The target is a VOC domain-containing protein from Oceanobacillus.

Target sequence: MQFHHIAIEVTDLERSQKFYQLMFDLDVEQYLTFMDEQIVFLKRKEWRLELIQPSSPPSHSPHVHICFQVNNMKETIIYLKSLQIVPIEGPYEISNGWKSIFYEGPDQEIIELLQIKNM

Starting binder sequence: GKTAADLTPEEKDNLRVFFGMLFTFLLQQAAYLIRDKGASAEEAVERTMRVADRVLDMAGMSDAEKDFFDEFMAEHYGELVRLAEEVEAEVRAQ

The two are predicted to dock like this:
């Protein structure tokens, strides 16, 4: 399991992108759309920040999560279930073959596990 | 190397970028716990700081890098507490 990114929801993707690129000297790694959300990944060296703009104004606080990359999603889900740890959301198939699933940590942090397509 | 003094200026500059991103996350995480999960400001700050420690561990941070995070947080912790208190007051006023 390897740290992959920090994610935050924002109200205006273009505005927040400009802010974080200027503040941290980040490069755009890629843009994505997933379930009507607009996404940009910003990167400097090994550090990734994901900015997510929901399709409509949220009725709740903007969500944040941390993401860890896993080698095998199915094996990881089975292992966590043996520890009585079950997901709160997903699994999902993302464009480009990525797989994603969400858990809640012991301090109610939202944790994404991500399997990137093997090459 | 066990302290921040063992890090080069370039290493510190790169870590400031990550710690800044992490701090933005910590502010929003504390707000989420208070607004959506009913935490007190004190509880939200405590839980959020435990999350930060886990993130540093999972990112493979050395003792020197963790010491540098402690220096960073000594400067920013008051801001986290103030935000949590403001959010708690907002929620209580509804």
């Amino acid at each position: 399991m390897q740290f992959h990114h920090i994610a935050i929801e924002v109200t205006d993707l273009e505005r927040s992108q400009k802010f974080y690129q200027l503040m941290f000297d980040l490069d755009v790694e890629q843009y994505l759309t997933f379930m009507d959300e607009q996404i940009v990944f910003l990167k400097r060296k090994e550090w990734r920040l994901e900015l997510i703009q929901p399709s409509s104004p949220p009725s709740h606080s903007p969500h944040v999560h941390i993401c860890f990359q896993v080698n095998n999603m199915k094996e990881t889900i089975i292992y966590l279930k043996s520890l009585q740890i079950v997901p709160i959301e997903g699994p999902y198939e993302i464009s480009n073959g990525w797989k994603s699933i969400f858990y809640e940590g012991p301090d109610q942090e939202i944790i994404e596990l991500l399997q990137i397509k093997n090459m | 190397g066990k302290t921040a003094a063992d890090l080069t200026p370039e290493e510190k500059d790169n870590l400031r970028v990550f710690f800044g991103m992490l701090f933005t996350f910590l502010l929003q995480q504390a707000a989420y716990l208070i607004r959506d999960k009913g935490a007190s400001a004190e509880e939200a700050v405590e839980r959020t700081m435990r999350v930060a420690d886990r993130v540093l561990d999972m990112a493979g941070m050395s003792d020197a890098e963790k010491d540098f995070f402690d220096e960073f947080m000594a400067e920013h912790y008051g801001e986290l507490v103030r935000l949590a208190e403001e959010v708690e007051a907002e929620v209580r006023a509804q």

All structures and binding effects described here are predicted by computation, not measured in a laboratory.

## Trial 1: F18Y

Problem: F18, in the binder's first helix, packs against target F3, I6 and W47. Is F18Y predicted to favour binding or disfavour it?

Solution: Disfavours it. Y18 keeps the same partners, but binder N14 loses its hydrogen bond to target W47. The added hydroxyl probably suits this nonpolar patch poorly.

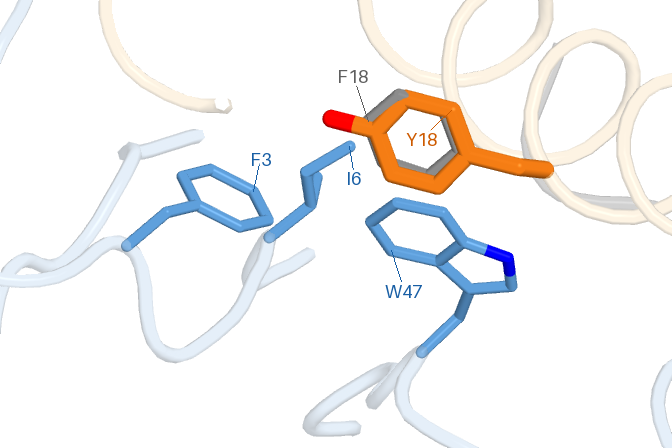
F18Y beside target F3, I6 and W47, with the old side chain gray, the new one orange and target residues blue. The close-ups each come from a single predicted structure, whose polar contacts are dashed; the text counts only contacts that most of the models share.

## Trial 2: N14D

Problem: N14, in the first helix, hydrogen-bonds to target W47. Does N14D leave predicted binding unchanged?

Solution: No, it goes up. D14 trades that bond for salt bridges with target R44 and K45, whose positive charges likely reward an acidic partner. This variant becomes the current lead.

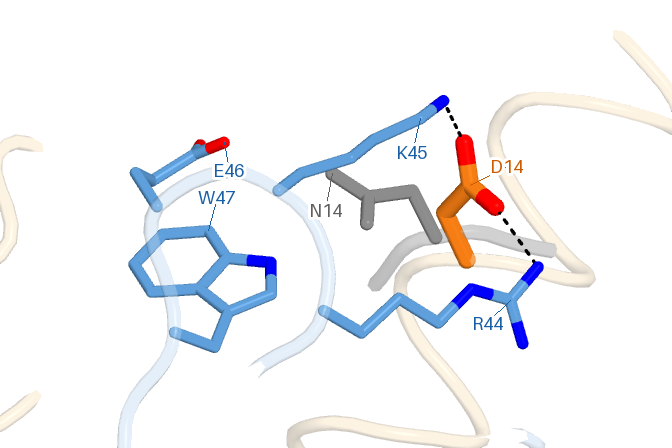
N14D with target R44, K45, E46 and W47.

## Trial 3: Q28Y

Problem: First-helix Q28 touches target I8 and V64 and hydrogen-bonds to the backbone of E9. Is the Q28Y variant a stronger or weaker predicted binder than the current lead?

Solution: Neither, about on par. Y28 keeps both nonpolar contacts without the hydrogen bond, so the ring may make up for its loss. Q28 stays.

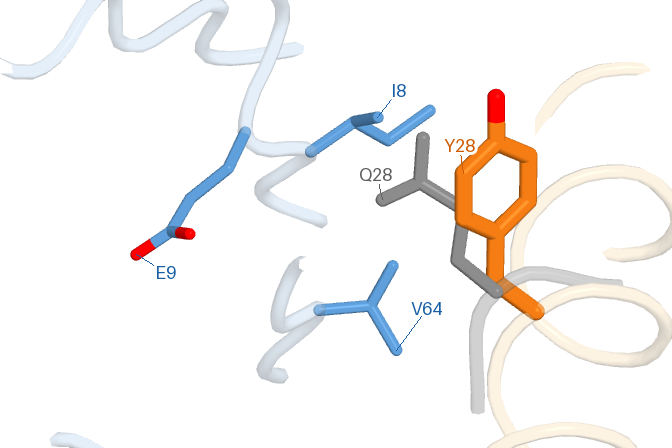
Q28Y with target I8, E9 and V64.

## Trial 4: R47E

Problem: R47, in the binder's second helix, rests against target D107 and hydrogen-bonds to Q108. Does R47E leave predicted affinity intact?

Solution: No, it drops sharply. E47 loses the hydrogen bond and puts a negative charge beside D107. Both the missing arginine and the repulsion probably contribute.

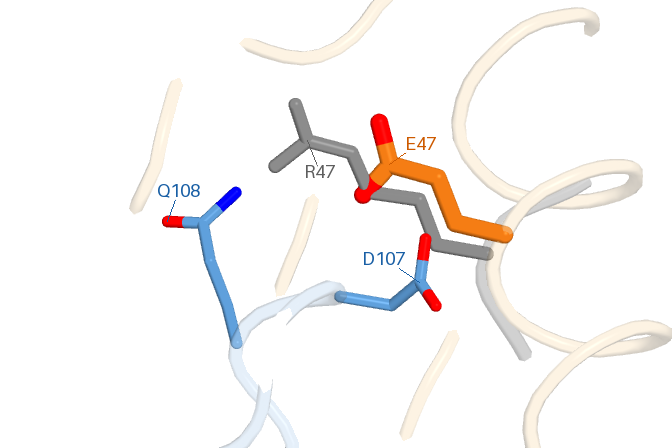
R47E with target D107 and Q108.

## Trial 5: T24Y and V55K

Problem: Binder T24, in the first helix, touches target I8, while V55, in the second, packs against target F3 and I66. Do T24Y and V55K together reduce predicted binding?

Solution: Yes, greatly, and the binder can no longer be placed reliably. Burying lysine's charge in a nonpolar patch could be costly, as could tyrosine's bulk, but their effects cannot be separated.

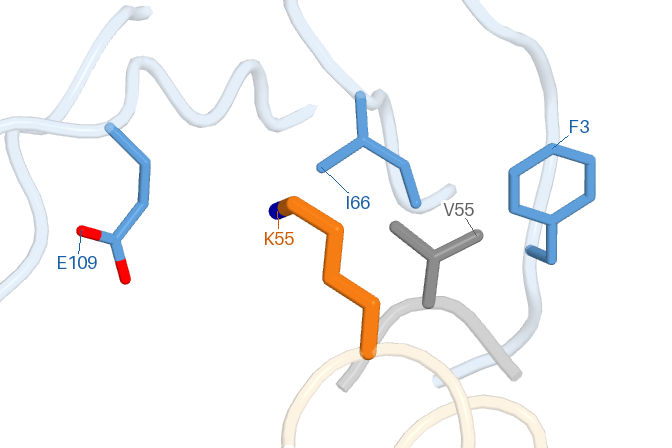
V55K with target F3, I66 and E109.

## Trial 6: F25H and R54E

Problem: First-helix F25 sits against target I6, V64, H65 and I66. Second-helix R54 forms salt bridges with target D107 and E109. Do F25H and R54E favour or disfavour modelled binding?

Solution: They strongly disfavour it, leaving no trustworthy model of the complex. Histidine is more polar than phenylalanine, and glutamate would face two acids. Either change could be responsible.

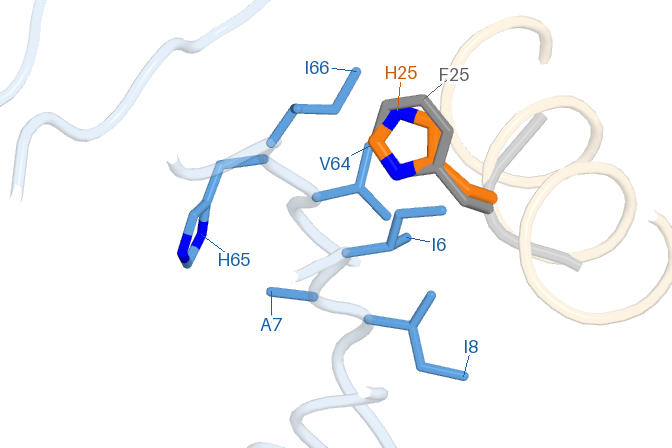
F25H with target I6, A7, I8, V64, H65 and I66.

## Trial 7: V51R and R54K

Problem: In the second helix, V51 touches target E109, and R54 pairs with both D107 and E109. Do V51R and R54K leave predicted binding unchanged?

Solution: No, it falls steeply, and the binding arrangement becomes uncertain. Positive charge alone seems insufficient here. Arginine may crowd position 51, or lysine may fail to bridge both acids.

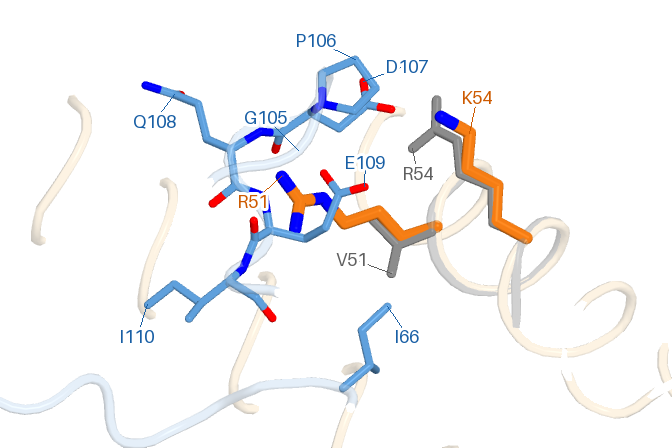
V51R and R54K, laid onto the earlier design's pose, with target I66, D107, E109 and their neighbours.

## Trial 8: L22M and Q28Y

Problem: First-helix L22 touches target I6, while Q28 contacts target I8, V64 and the E9 backbone. With L22M and Q28Y, is the binder predicted to be stronger or weaker than the current lead?

Solution: Neither, roughly level. M22 still meets I6, and Y28 touches target I8, P62 and V64. Since Q28Y alone is neutral, methionine looks like a fair nonpolar substitute for leucine. Neither edit is kept.

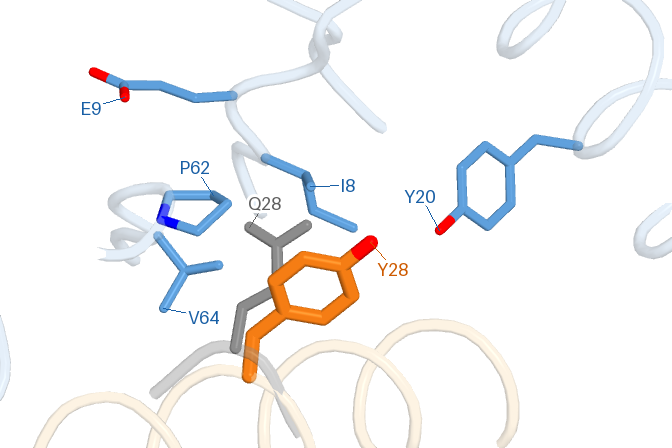
Q28Y with target I8, E9, Y20, P62 and V64.

## Trial 9: L33I and R54Y

Problem: First-helix L33 leans on target Q108, and R54 pairs with target D107 and E109. Do L33I and R54Y leave computed affinity intact?

Solution: No, it drops. I33 still touches Q108. Y54 contacts both acids and hydrogen-bonds to D107, but cannot form salt bridges. That loss is a plausible cause, though L33I may contribute.

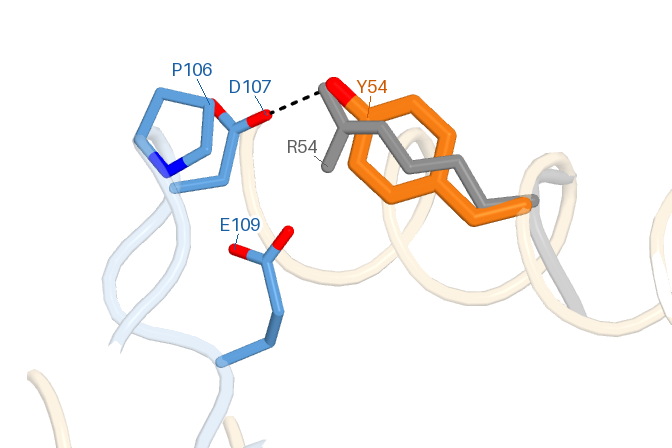
R54Y with target P106, D107 and E109.

## Trial 10: R50V and V51L

Problem: In the second helix, R50 forms a salt bridge with target D107, and V51 touches E109. Do R50V and V51L reduce predicted binding?

Solution: Yes, severely, and no dependable pose emerges. Valine cannot supply the salt bridge, and leucine may be too large for position 51. Their shares of the loss are unknown.

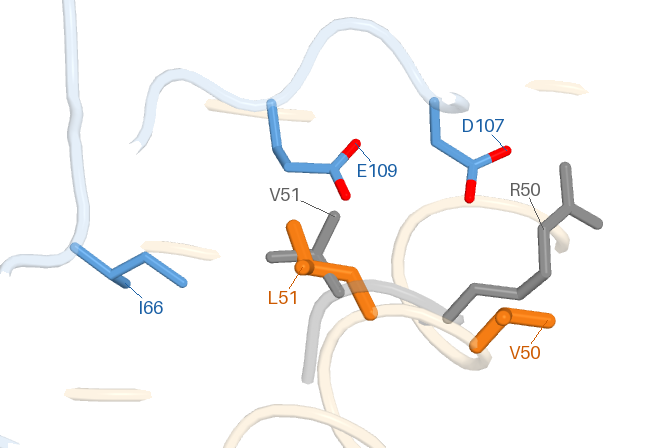
R50V and V51L with target I66, D107 and E109.

## Trial 11: V17I

Problem: First-helix V17 packs against target F24 and R44. Does V17I favour or disfavour predicted binding?

Solution: Disfavours it. I17 has the same partners, so the contacts do not explain the drop. Perhaps there is little room for the extra carbon.

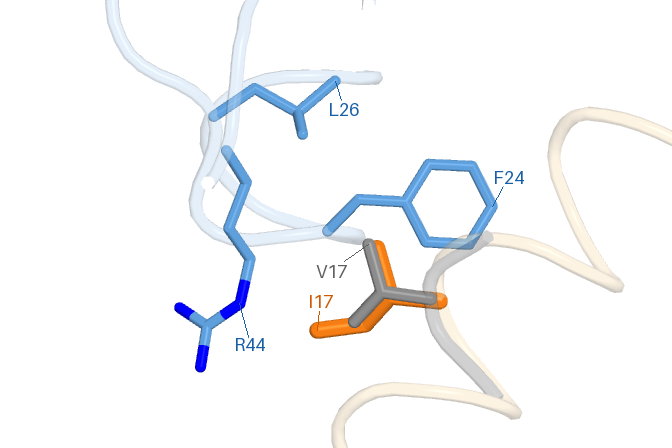
V17I with target F24, L26 and R44.

## Trial 12: Y32E

Problem: In the current lead, first-helix Y32 lies against target I110. Does Y32E leave modelled binding unchanged?

Solution: No, it goes down. E32 hydrogen-bonds to target H63 instead, while binder F18 loses touch with target I6 and Q28 loses its backbone bond. The new polar contact apparently does not repay these losses.

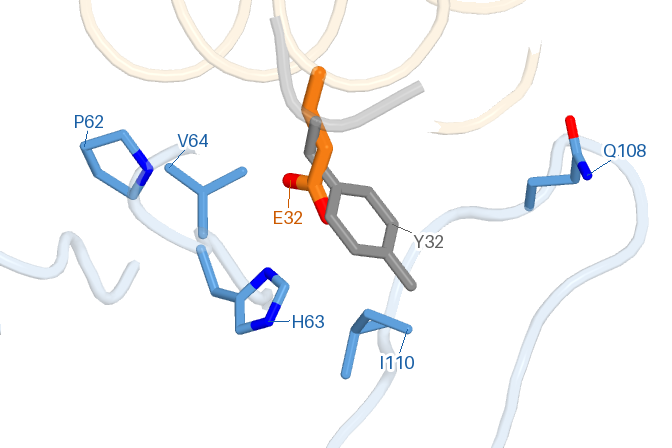
Y32E with target P62, H63, V64, Q108 and I110.

## Trial 13: L33Y

Problem: Binder L33 touches Q108 on the target. Is the L33Y variant expected to bind more strongly or more weakly than the current lead?

Solution: Neither, about the same. Y33 keeps Q108 and hydrogen-bonds to the backbone of target D107, but binder R47 no longer rests on D107, nor Q29 on E109. Gains and losses may cancel, and L33 stays.

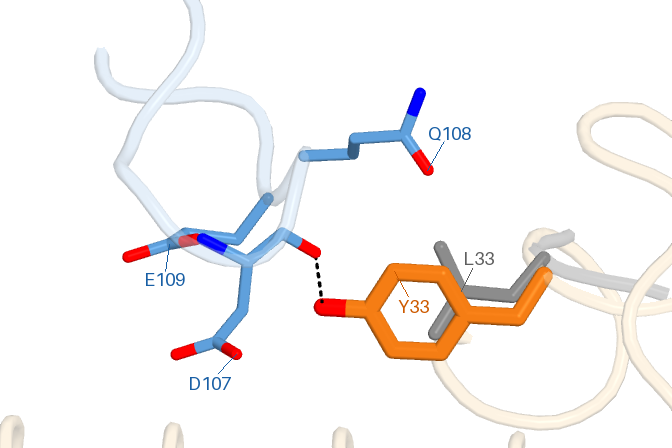
L33Y with target D107, Q108 and E109.

## Trial 14: E10T and L33Q

Problem: First-helix E10 only grazes target K45, and L33 touches target Q108. Do E10T and L33Q leave predicted affinity intact?

Solution: Yes, essentially. T10 makes no lasting contact, and Q33 swaps packing on Q108 for a hydrogen bond to the D107 backbone. Both positions appear tolerant, but neither edit is carried forward.

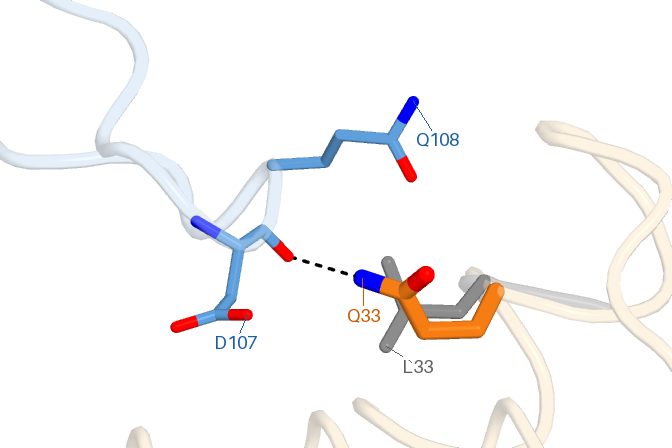
L33Q with target D107 and Q108.

## Trial 15: R47F

Problem: Binder R47 contacts target D107 and hydrogen-bonds to Q108. Does R47F reduce computed binding?

Solution: Yes, by a wide margin. F47 touches D107 but makes no bond to Q108, and binder K37 loses its salt bridge with target E104. With a neutral ring faring badly as well as glutamate, arginine's charge and hydrogen bonding likely matter in their own right.

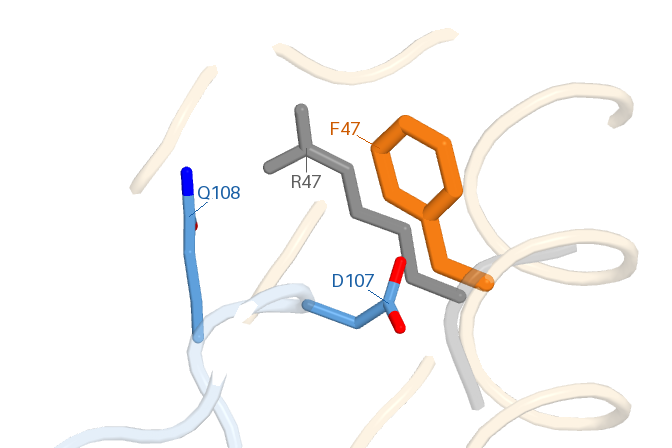
R47F with target D107 and Q108.

## Trial 16: V17I and R50K

Problem: Binder V17 touches target F24 and R44, and R50 forms a salt bridge with target D107. Are V17I and R50K predicted to favour binding or disfavour it?

Solution: They disfavour it. I17 keeps its partners, while K50 touches D107 without the salt bridge. V17I is unfavourable by itself, so the cost of R50K is unclear.

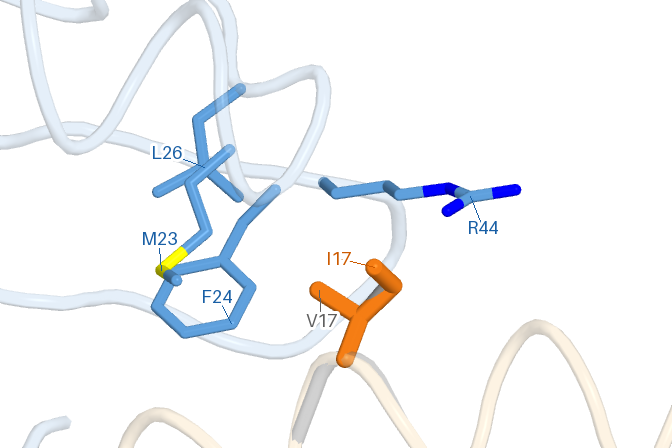
V17I with target M23, F24, L26 and R44.

## Trial 17: T24L and R35E

Problem: In the first helix, T24 touches target I8, and R35 has no persistent target contact. Do T24L and R35E leave predicted binding unchanged?

Solution: No, it goes up, and this variant becomes the current lead. L24 reaches target I8, Y20 and F24, although binder M21 gives up its contact with F24. E35 has no steady partner. Leucine filling a nonpolar patch is the likelier explanation, but neither edit is tested alone.

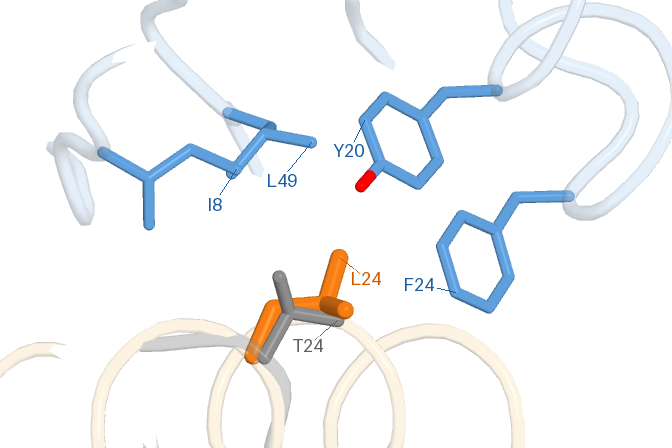
T24L with target I8, Y20, F24 and L49.

## What the predictions favour

The best design carries N14D, T24L and R35E, and is predicted to bind far better than the start, with a confidently modelled interface.

Final binder sequence: GKTAADLTPEEKDDLRVFFGMLFLFLLQQAAYLIEDKGASAEEAVERTMRVADRVLDMAGMSDAEKDFFDEFMAEHYGELVRLAEEVEAEVRAQ

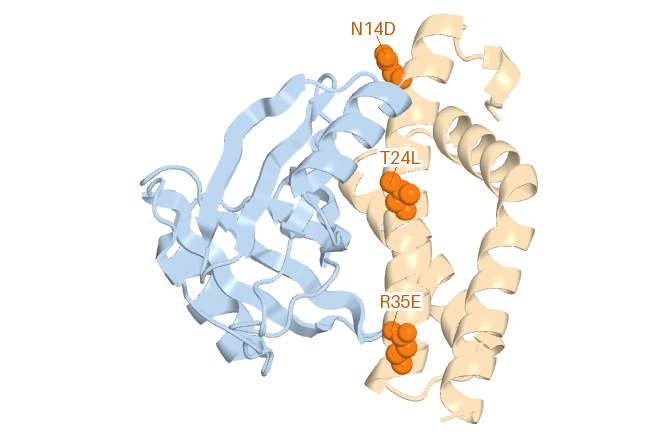
The final complex, with the target pale blue, the binder pale orange and side chains that differ from the start as orange spheres.

The predictions favour a nonpolar centre. Binder F18, L22, F25 and V55 cover target F3, I6, V64 and I66, with M21 against W47 and L49 and M58 against M1 and F68. Leucine appears to suit binder position 24, facing target I8, Y20 and F24. Valine is preferred to isoleucine at 17, and phenylalanine to tyrosine at 18.

Around that centre, they favour complementary charges: aspartate at binder position 14 for target R44 and K45, and arginines at 47, 50 and 54 for the target's D107–E109 stretch. The evidence is firmest for D14 and R47, since positions 50 and 54 change only in paired edits.

Binder positions 10, 22, 28 and 33 seem to allow some variation. The predictions argue against replacing the three arginines or putting glutamate at 32 and, less certainly, against enlarging V51 or making positions 25 and 55 polar or charged.